# Reshaping an antibody against a YCII-related protein

The target is a YCII-related domain-containing protein from Cyclobacterium, possibly just one domain of it. All structures and binding outcomes here are computed, and none comes from an assay.

Target sequence: MKKYLAIYFGGATDSEKSTPMDENLQKEFMDAWAKWAVNHKDSVVDFGCPLGRAKSVNQYGVGDKENKMIAYSIVHAESHEQAASIFIEHPHLNLHSHNSIEIIKMRHLPEMD

Starting antibody Fv: VH: DVQLQESGPSLVKPSQTLSLTCSVTGDSSIFGRWSWIRKFPGNRLEYMGFVPLRIEPYYNPSLKSRISITRDTSKNQYYLDLNSVTTEDTATYYCANLAEGYWGQGTLVTVSA VL: DIVLTQSPATLSVTPGNSVSLSCRASQSISIYLHWYQQKSHESPRLLIKYATQSLSGIPSRFSGSGSGTDFTLSINSVETEDFGMYFCQQYMGPNRTFGGGTKLEIK

This is the structural model for those sequences.
Amino acid sequence: MKKYLAIYFGGATDSEKSTPMDENLQKEFMDAWAKWAVNHKDSVVDFGCPLGRAKSVNQYGVGDKENKMIAYSIVHAESHEQAASIFIEHPHLNLHSHNSIEIIKMRHLPEMD
Amino acid sequence: DVQLQESGPSLVKPSQTLSLTCSVTGDSSIFGRWSWIRKFPGNRLEYMGFVPLRIEPYYNPSLKSRISITRDTSKNQYYLDLNSVTTEDTATYYCANLAEGYWGQGTLVTVSA
Amino acid sequence: DIVLTQSPATLSVTPGNSVSLSCRASQSISIYLHWYQQKSHESPRLLIKYATQSLSGIPSRFSGSGSGTDFTLSINSVETEDFGMYFCQQYMGPNRTFGGGTKLEIK
């Protein structure tokens, strides 16, 4: 079993941002995410959490970073393709037009001892 | 468990609009992906499209100018409208959640003068 | 569109024998292929997802293999309730196209 990082990207259009989710819709979305997690509990390593604003650090100092990464999860799978299949029709993809999920293999660091 | 039931007329005249309803009951999510599929005489299956919650529906390009798939979330119902039908549209129509393998029983619609 | 070609169109078999059904895609679809069974007067029944994944409640005599463009559904020791239509469906593109089907019938 290999580990994969899933990064959830927000892609709401200007029109979709002008019609925000009400409290009932937010609850339905969280319930759908929870159902997805239960259905895949043998594959999910870390359900993850929402991500806030980013800071960037480079050779010139610290600044703010604008990006669309809004949550993450970590899963196990036998292959990259199987890891991606866990997220097909995930509730996130049904929320906003350009929402997406990127599934990235987590590579092992070399062992030192 | 989730149950799907198609309903609507069994006979439609050429040039009219075929209108069907899919009623979903049981432990389902409004963030699920609900599709329409039809089976022609001779056992050929055709994917027609799906309707998500907050984004644009997807339609099979071969049907794009004639098809509309809509939903009523409060009733947990999904609707198929197929305009300007011909005898070539005679088929058994199914609604389904393909990712989870739930299918309705299907309804035969005959298009004839 | 991604075209799926199933062969043979009809497969006659004596119960107890094993069979293999073929599905070939017009372009690579990686592992994103499902297999369905449909008996007369019934809705399609999902047998295998993502080329090889077994499902709870599906007899173990059904298995799937392949990736890319060539896929196989194997039925080990066919039983009388297995006769009917078998369809492959691709799940890679938004137009979830089906193959033309293979009819499994008693020899």
């Amino acid at each position: 079993m290999k580990k994969y990082l899933a990064i959830y990207f927000g892609g709401a259009t200007d029109s979709e941002k002008s019609t925000p989710m009400d409290e009932n819709l937010q609850k339905e979305f969280m319930d759908a995410w929870a159902k997805w997690a239960v259905n895949h509990k043998d594959s999910v390593v870390d359900f993850g959490c929402p991500l806030g604003r980013a800071k960037s650090v480079n050779q010139y100092g610290v600044g703010d970073k604008e990006n669309k990464m809004i949550a993450y999860s970590i899963v196990h799978a036998e292959s990259h393709e199987q890891a991606a299949s866990i997220f097909i029709e995930h509730p996130h993809l049904n929320l906003h037009s350009h929402n997406s999920i990127e599934i990235i293999k987590m590579r092992h660091l070399p062992e030192m001892d | 468990d989730v149950q799907l039931q198609e309903s609507g007329p069994s006979l439609v005249k050429p040039s009219q609009t075929l209108s069907l309803t899919c009623s979903v009951t049981g432990d389902s999510s409004i963030f699920g992906r609900w599709s329409w599929i039809r089976k022609f005489p001779g056992n050929r299956l055709e994917y027609m499209g799906f309707v998500p919650l907050r984004i644009e529906p997807y339609y099979n390009p071969s049907l794009k100018s004639r098809i509309s798939i809509t939903r009523d979330t409060s009733k947990n119902q999904y609707y198929l409208d197929l305009n300007s039908v011909t005898t070539e549209d005679t088929a058994t129509y199914y609604c389904a959640n393909l990712a989870e393998g739930y299918w309705g029983q299907g309804t035969l619609v005959t298009v004839s003068a | 569109d991604i075209v799926l070609t199933q062969s043979p169109a009809t497969l006659s078999v004596t119960p107890g024998n094993s069979v293999s059904l073929s599905c070939r895609a017009s372009q690579s679809i990686s592992i994103y292929l499902h297999w369905y069974q449909q008996k007369s007067h019934e809705s399609p029944r999902l047998l295998i997802k993502y080329a090889t994944q077994s499902l709870s409640g599906i007899p173990s005599r059904f298995s799937g293999s392949g990736s890319g463009t060539d896929f196989t559904l194997s039925i080990n020791s066919v039983e009388t309730e297995d006769f009917g239509m078998y369809f492959c469906q691709q799940y890679m593109g938004p137009n979830r196209t089906f193959g033309g089907g293979t009819k499994l019938e008693i020899k």

Numbering runs sequentially along each chain. Residues marked heavy or light belong to the antibody, and unmarked ones to the target.

In the starting model, heavy Phe31 sits among Leu25, Phe29, Pro91 and Leu95, with heavy Arg54 nearby on Leu25 and Leu95. Light Tyr32, Tyr50 and Tyr91 cover the stretch from Glu81 to Glu89, and light Arg96 forms a salt bridge with Glu89. Each step modifies the template, meaning the best design so far.

## 1. Light 50 and 91

Problem: After light Tyr50Trp/Tyr91Ser, how well does this antibody bind?

Solution: Far less well, by prediction. Light Tyr91 packs against Ile88 and hydrogen-bonds to Glu89, whereas the short serine holds neither, and the light Arg96 salt bridge disappears too. Light Trp50 keeps Ser85 but loses Ile88. Uncovering Ile88 and Glu89 is the likely cost.

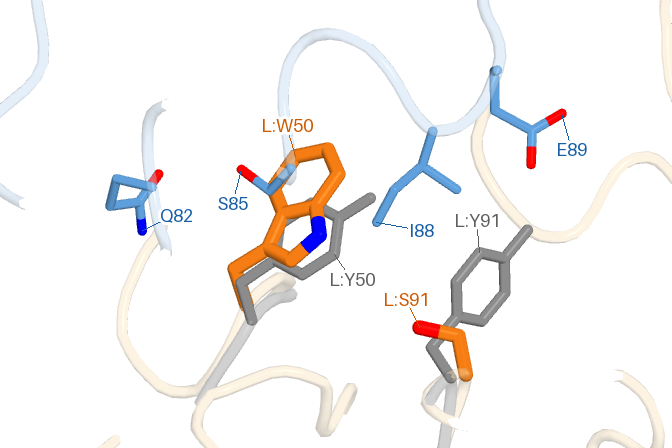
Light Tyr50Trp/Tyr91Ser near Ser85, Ile88 and Glu89, with old side chains gray, new ones orange and target residues blue. Only one of the repeated predictions is pictured each time, with dashes for its possible hydrogen bonds; the description keeps to bonds found in a majority of the models.

## 2. Heavy 31 and light 50

Problem: How does heavy Phe31Trp with light Tyr50Thr affect the bound state?

Solution: The modelled complex is destabilised. Heavy Trp31 keeps most of the phenylalanine's neighbours, gaining Met21 and losing Pro91. Light Thr50 only grazes the target, and light Tyr32 also slips off Ile88. Either the bulkier ring or the missing one could be responsible.

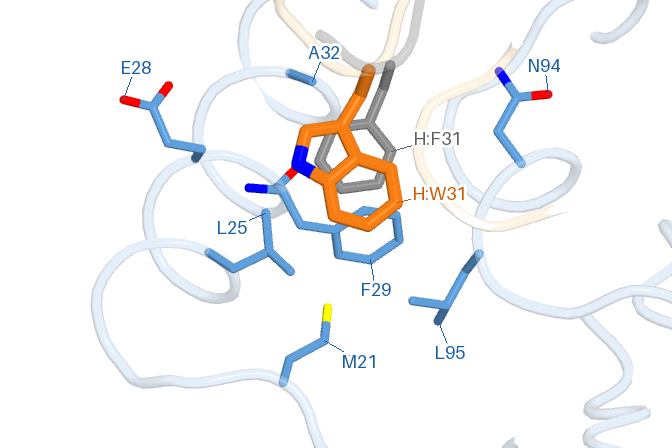
Heavy Phe31Trp among Met21, Leu25, Phe29 and Leu95.

## 3. Heavy 55 and light 50

Problem: Is heavy Ile55Val with light Tyr50Arg a gain-of-affinity change?

Solution: No, predicted affinity falls sharply. Heavy Val55 still rests on His96 and Ser97. Light Arg50 hydrogen-bonds to Ser85 but leaves Ile88, while light Tyr91 loses Glu89. A flexible, charged side chain may be a poor replacement for a ring here.

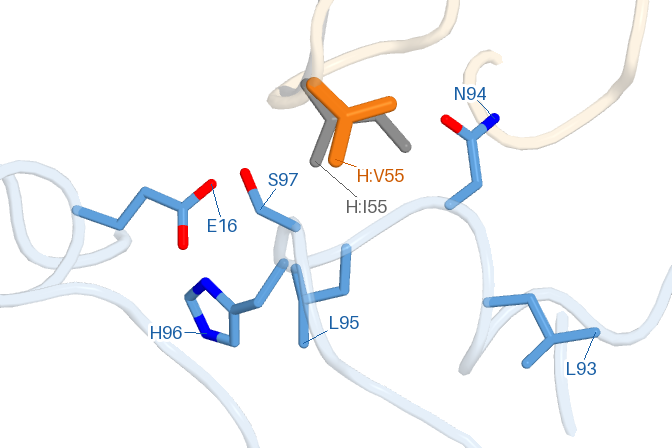
Heavy Ile55Val beside His96 and Ser97.

## 4. Heavy 54 and light 52

Problem: Would heavy Arg54Thr with light Thr52Leu leave binding unaffected?

Solution: No, binding is predicted to drop. Heavy Arg54 lies along Leu25 and Leu95 and hydrogen-bonds to the backbones of Thr19 and Leu95. Threonine is too short to do this. Light 52 makes no lasting contact in either form, which points to the lost arginine.

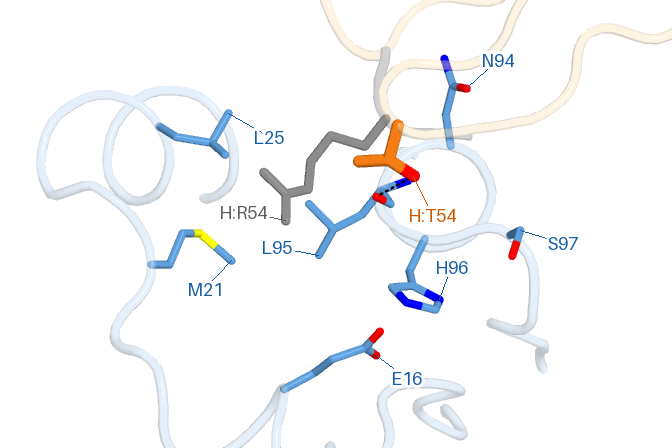
Heavy Arg54Thr near Met21, Leu25 and Leu95.

## 5. Heavy 52 and light 31

Problem: Assume heavy Pro52Thr and light Ile31Lys are introduced. Is binding predicted to drop?

Solution: Yes, steeply. In the template, heavy Pro52 brushes Asn94 and light Ile31 rests against Glu81 and Gln82. Lysine might seem a good partner for Glu81, but the variant cannot be placed reliably on the target, so there are no contacts to explain the loss.

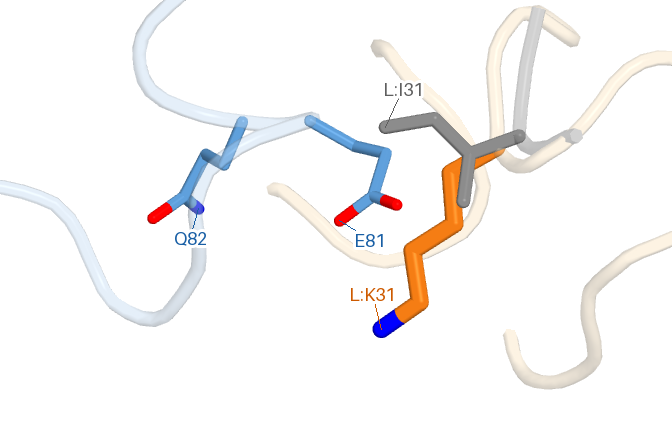
Light Ile31Lys beside Glu81 and Gln82.

## 6. Light 30 and 50

Problem: Might the light Ser30Pro/Tyr50Phe variant be expected to bind more poorly?

Solution: No, predicted binding is similar. Light Phe50 covers Ser85 and Ile88 as tyrosine does, suggesting that the hydroxyl is dispensable in this design. Light Pro30 settles against Glu81, while heavy Arg54 loses its bond to Thr19. The starting design remains the template.

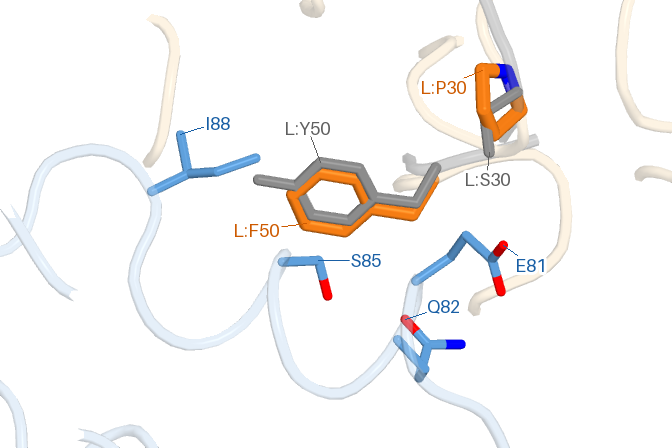
Light Ser30Pro/Tyr50Phe near Glu81, Ser85 and Ile88.

## 7. Heavy 28 and 101

Problem: After heavy Ser28Phe/Gly101Asp, how well does the antibody bind?

Solution: Probably better than before. Heavy Phe28 only skims Lys35, as the serine did, and heavy Asp101 has no stable contact. Asn94, however, exchanges backbone bonds from heavy Gly32 and Leu53 for a hydrogen bond from heavy Arg33 and packing with heavy Pro52. The benefit may be indirect, through loop shape. This becomes the template.

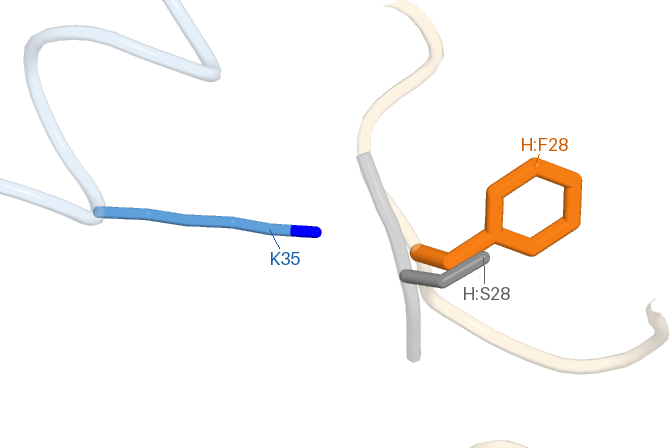
Heavy Ser28Phe beside Lys35.

## 8. Heavy 99 and light 50

Problem: What does heavy Ala99Lys with light Tyr50Trp do to the bound state?

Solution: Its computed stability is essentially unaltered. Heavy Lys99 stays against Glu89 and adds a bond to the Ile88 backbone. Light Trp50 covers Ser85 and Ile88 but lacks the bond that tyrosine now makes to the Ser85 backbone. Tryptophan's tolerance here casts suspicion on light Tyr91Ser in step 1. The template stays.

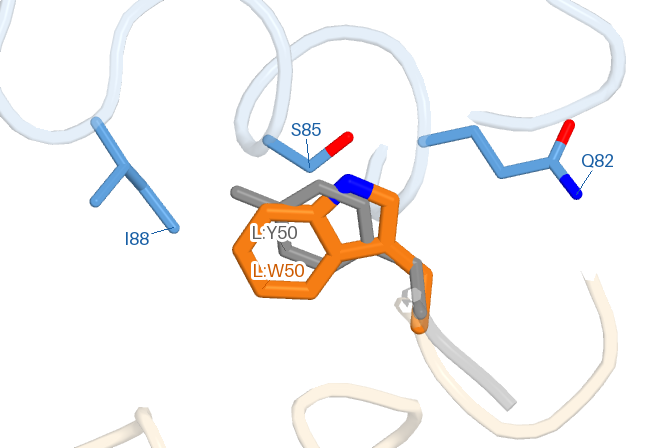
Light Tyr50Trp beside Ser85 and Ile88.

## 9. Heavy 29 and 99

Problem: Is heavy Ser29Tyr/Ala99Pro a gain-of-affinity change?

Solution: No, it reduces predicted affinity. Heavy Tyr29 gains packing on Ala32, and heavy Pro99 stays on Glu89. But heavy Asp27 loses its salt bridge to Lys35, heavy Phe31 leaves Leu25, and heavy Glu100 comes close to Glu89, where like charges may repel.

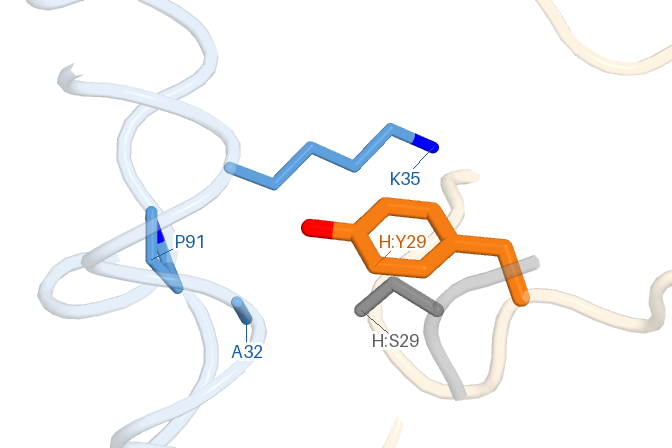
Heavy Ser29Tyr near Ala32, Lys35 and Pro91.

## 10. Heavy 54 and light 53

Problem: Would heavy Arg54Tyr with light Gln53Glu leave binding unaffected?

Solution: No, modelled binding falls. Heavy Tyr54 lies against Leu95 and His96 but gives up Leu25 and the arginine's side-chain bond to the Leu95 backbone. Light Glu53 loses the glutamine's hydrogen bond to Gln82. Both losses could contribute.

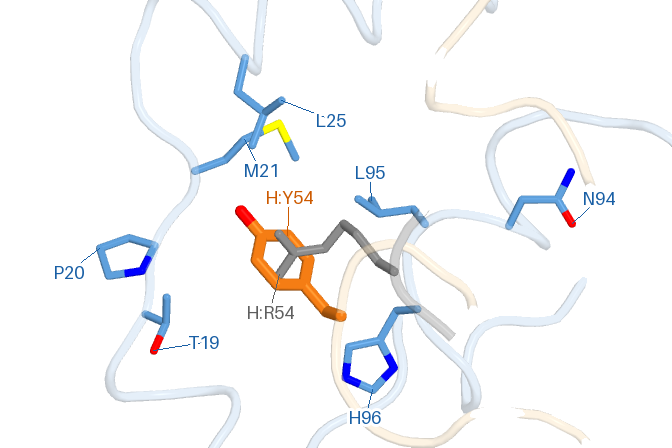
Heavy Arg54Tyr near Leu25, Leu95 and His96.

## 11. Heavy 100 and light 50

Problem: Assume heavy Glu100Phe and light Tyr50Phe are introduced. Is binding predicted to drop?

Solution: Yes, by a wide margin. Light Phe50 keeps its packing but loses the Ser85 backbone bond. Heavy Glu100 only grazes Asn39, and its replacement finds no partner. Heavy Arg33 also lets go of Glu89 and its Asn94 bond. Since light Phe50 is tolerated in step 6, heavy Phe100 is the likelier cause, though the template differs.

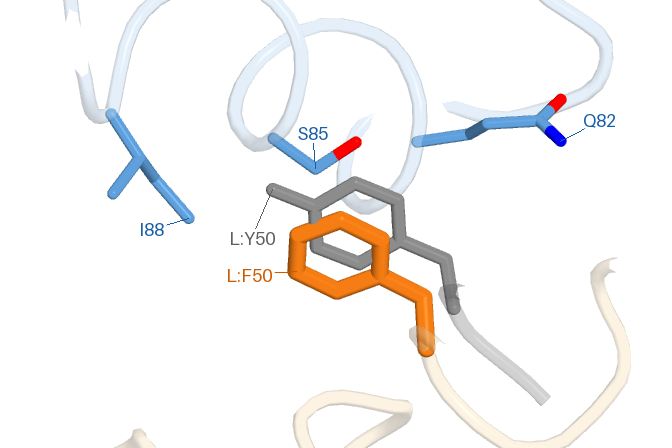
Light Tyr50Phe beside Ser85 and Ile88.

## 12. Light 32 and 91

Problem: Might the light Tyr32Phe/Tyr91Trp variant be expected to bind more poorly?

Solution: No, it should bind similarly. Light Phe32 loses Glu81, and light Trp91 no longer hydrogen-bonds to Glu89, yet the rings still cover Ser85, Ile88 and Glu89. Aromatic packing seems to matter more here than the hydroxyls. The template is unchanged.

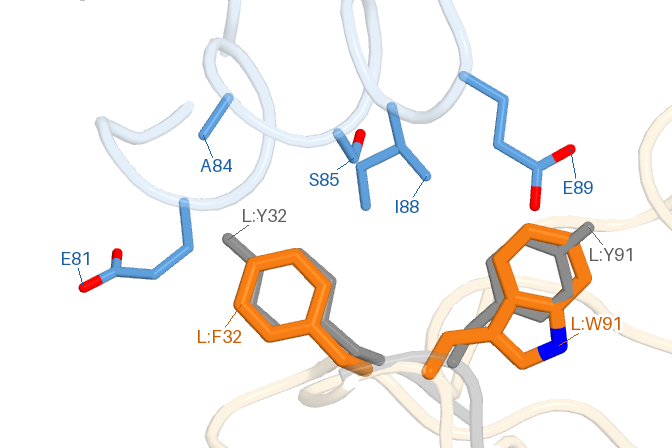
Light Tyr32Phe/Tyr91Trp near Glu81, Ser85, Ile88 and Glu89.

## 13. Heavy 54 and light 53

Problem: After heavy Arg54Met with light Gln53His, how well does the antibody bind?

Solution: Probably less well than before. Heavy Met54 preserves packing with Leu25 and Leu95 but none of the arginine's hydrogen bonds. Light His53 loses Gln82, and light Tyr32 slips from Ile88. Hydrophobic reach alone may be insufficient at heavy 54, although the paired substitution clouds the comparison.

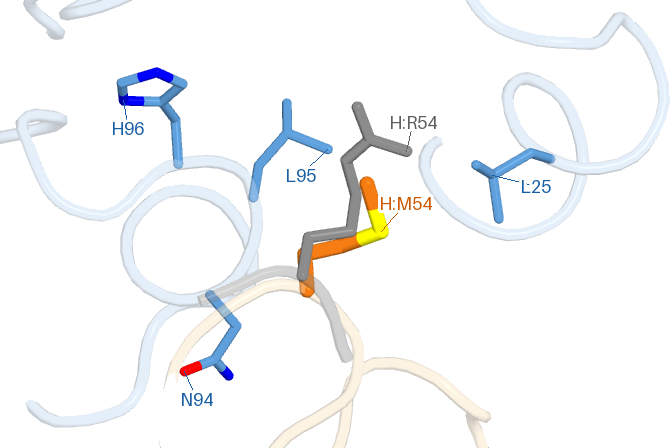
Heavy Arg54Met near Leu25, Asn94 and Leu95.

## 14. Heavy 29 and 53

Problem: How does heavy Ser29Asn/Leu53Gly affect the bound state?

Solution: The modelled complex is stabilised. Where serine makes only glancing contact, heavy Asn29 packs against Glu28 and Ala32 and bonds to the Glu28 backbone. Heavy Ile30 gains a backbone bond to Glu28 too. Heavy Leu53 has little contact to lose, and glycine may free its loop. Both substitutions enter the template.

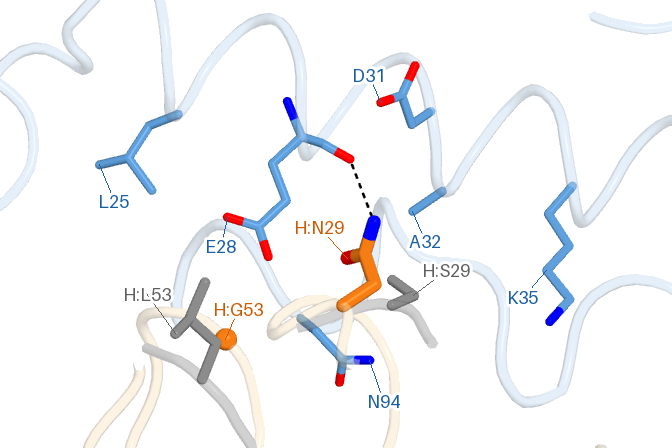
Heavy Ser29Asn/Leu53Gly near Glu28, Ala32 and Asn94.

## 15. Heavy 52 and 56

Problem: Is heavy Pro52Ala/Glu56Pro a gain-of-affinity change?

Solution: Yes, predicted affinity improves. Heavy Ala52 keeps the proline's contact with Asn94, and heavy Pro56 merely brushes Ser97. Heavy Arg33 regains packing on Asn94 and light Arg96 packs against Glu89, although the heavy Asp27 salt bridge is lost. Relocating the proline may favor the bound loop shape. This is the new template.

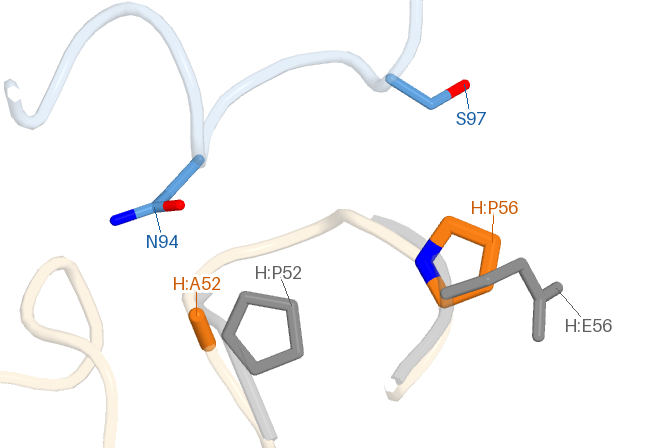
Heavy Pro52Ala/Glu56Pro beside Asn94 and Ser97.

## 16. Heavy 31 and 54

Problem: Would heavy Phe31Tyr/Arg54Tyr leave binding unaffected?

Solution: No, binding is expected to drop. Heavy Tyr31 trades packing on Leu25 for a bond to its backbone, bringing a hydroxyl into largely hydrophobic surroundings. Heavy Tyr54 touches Leu25 but loses the arginine's hold on Thr19, Met21 and Leu95. Either could account for the decline.

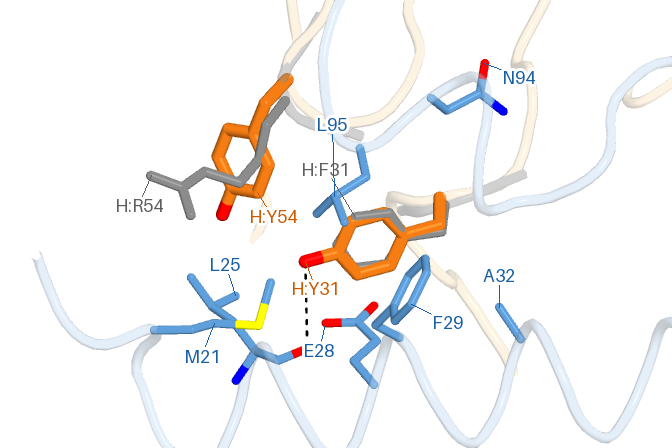
Heavy Phe31Tyr/Arg54Tyr among Met21, Leu25, Phe29 and Leu95.

## What this target wants

The best design comes from step 15 and carries heavy Ser28Phe/Ser29Asn/Pro52Ala/Leu53Gly/Glu56Pro/Gly101Asp. It is predicted to bind far better than the start, with a confidently modelled interface.

Final sequence: VH: DVQLQESGPSLVKPSQTLSLTCSVTGDFNIFGRWSWIRKFPGNRLEYMGFVAGRIPPYYNPSLKSRISITRDTSKNQYYLDLNSVTTEDTATYYCANLAEDYWGQGTLVTVSA VL: DIVLTQSPATLSVTPGNSVSLSCRASQSISIYLHWYQQKSHESPRLLIKYATQSLSGIPSRFSGSGSGTDFTLSINSVETEDFGMYFCQQYMGPNRTFGGGTKLEIK

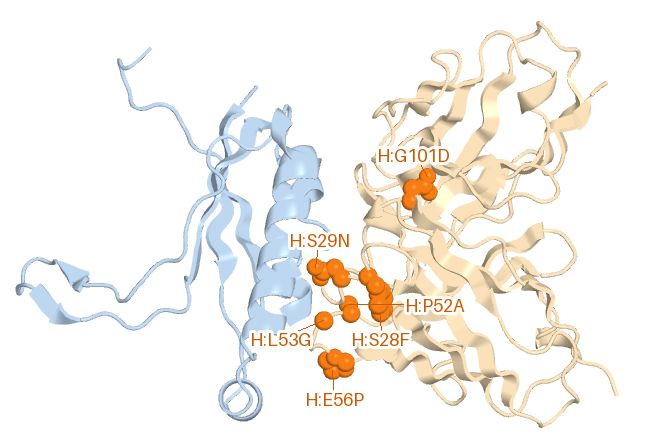
The final complex, with the target pale blue, the antibody pale orange and side chains that differ from the start as orange spheres.

The substitutions come in pairs, so individual preferences are inferences. The predictions favor phenylalanine at heavy 31 against Leu25, Phe29 and Leu95, and arginine at heavy 54, combining long-reach packing with hydrogen bonds. They favor aromatic rings at light 32, 50 and 91 around Ile88, with some freedom over which ring. Light Arg96 complements Glu89, heavy Arg33 links Glu89 and Asn94, and heavy Glu100 ends up paired with Lys35 and Asn39.

The predicted gains come from the surrounding heavy-chain loops, including a compact polar asparagine at heavy 29, small residues at heavy 52 and 53, and proline at heavy 56. The predictions argue against replacing heavy Arg54, enlarging heavy Phe31, putting phenylalanine at heavy 100, or exchanging the rings at light 50 and 91 for small or charged side chains.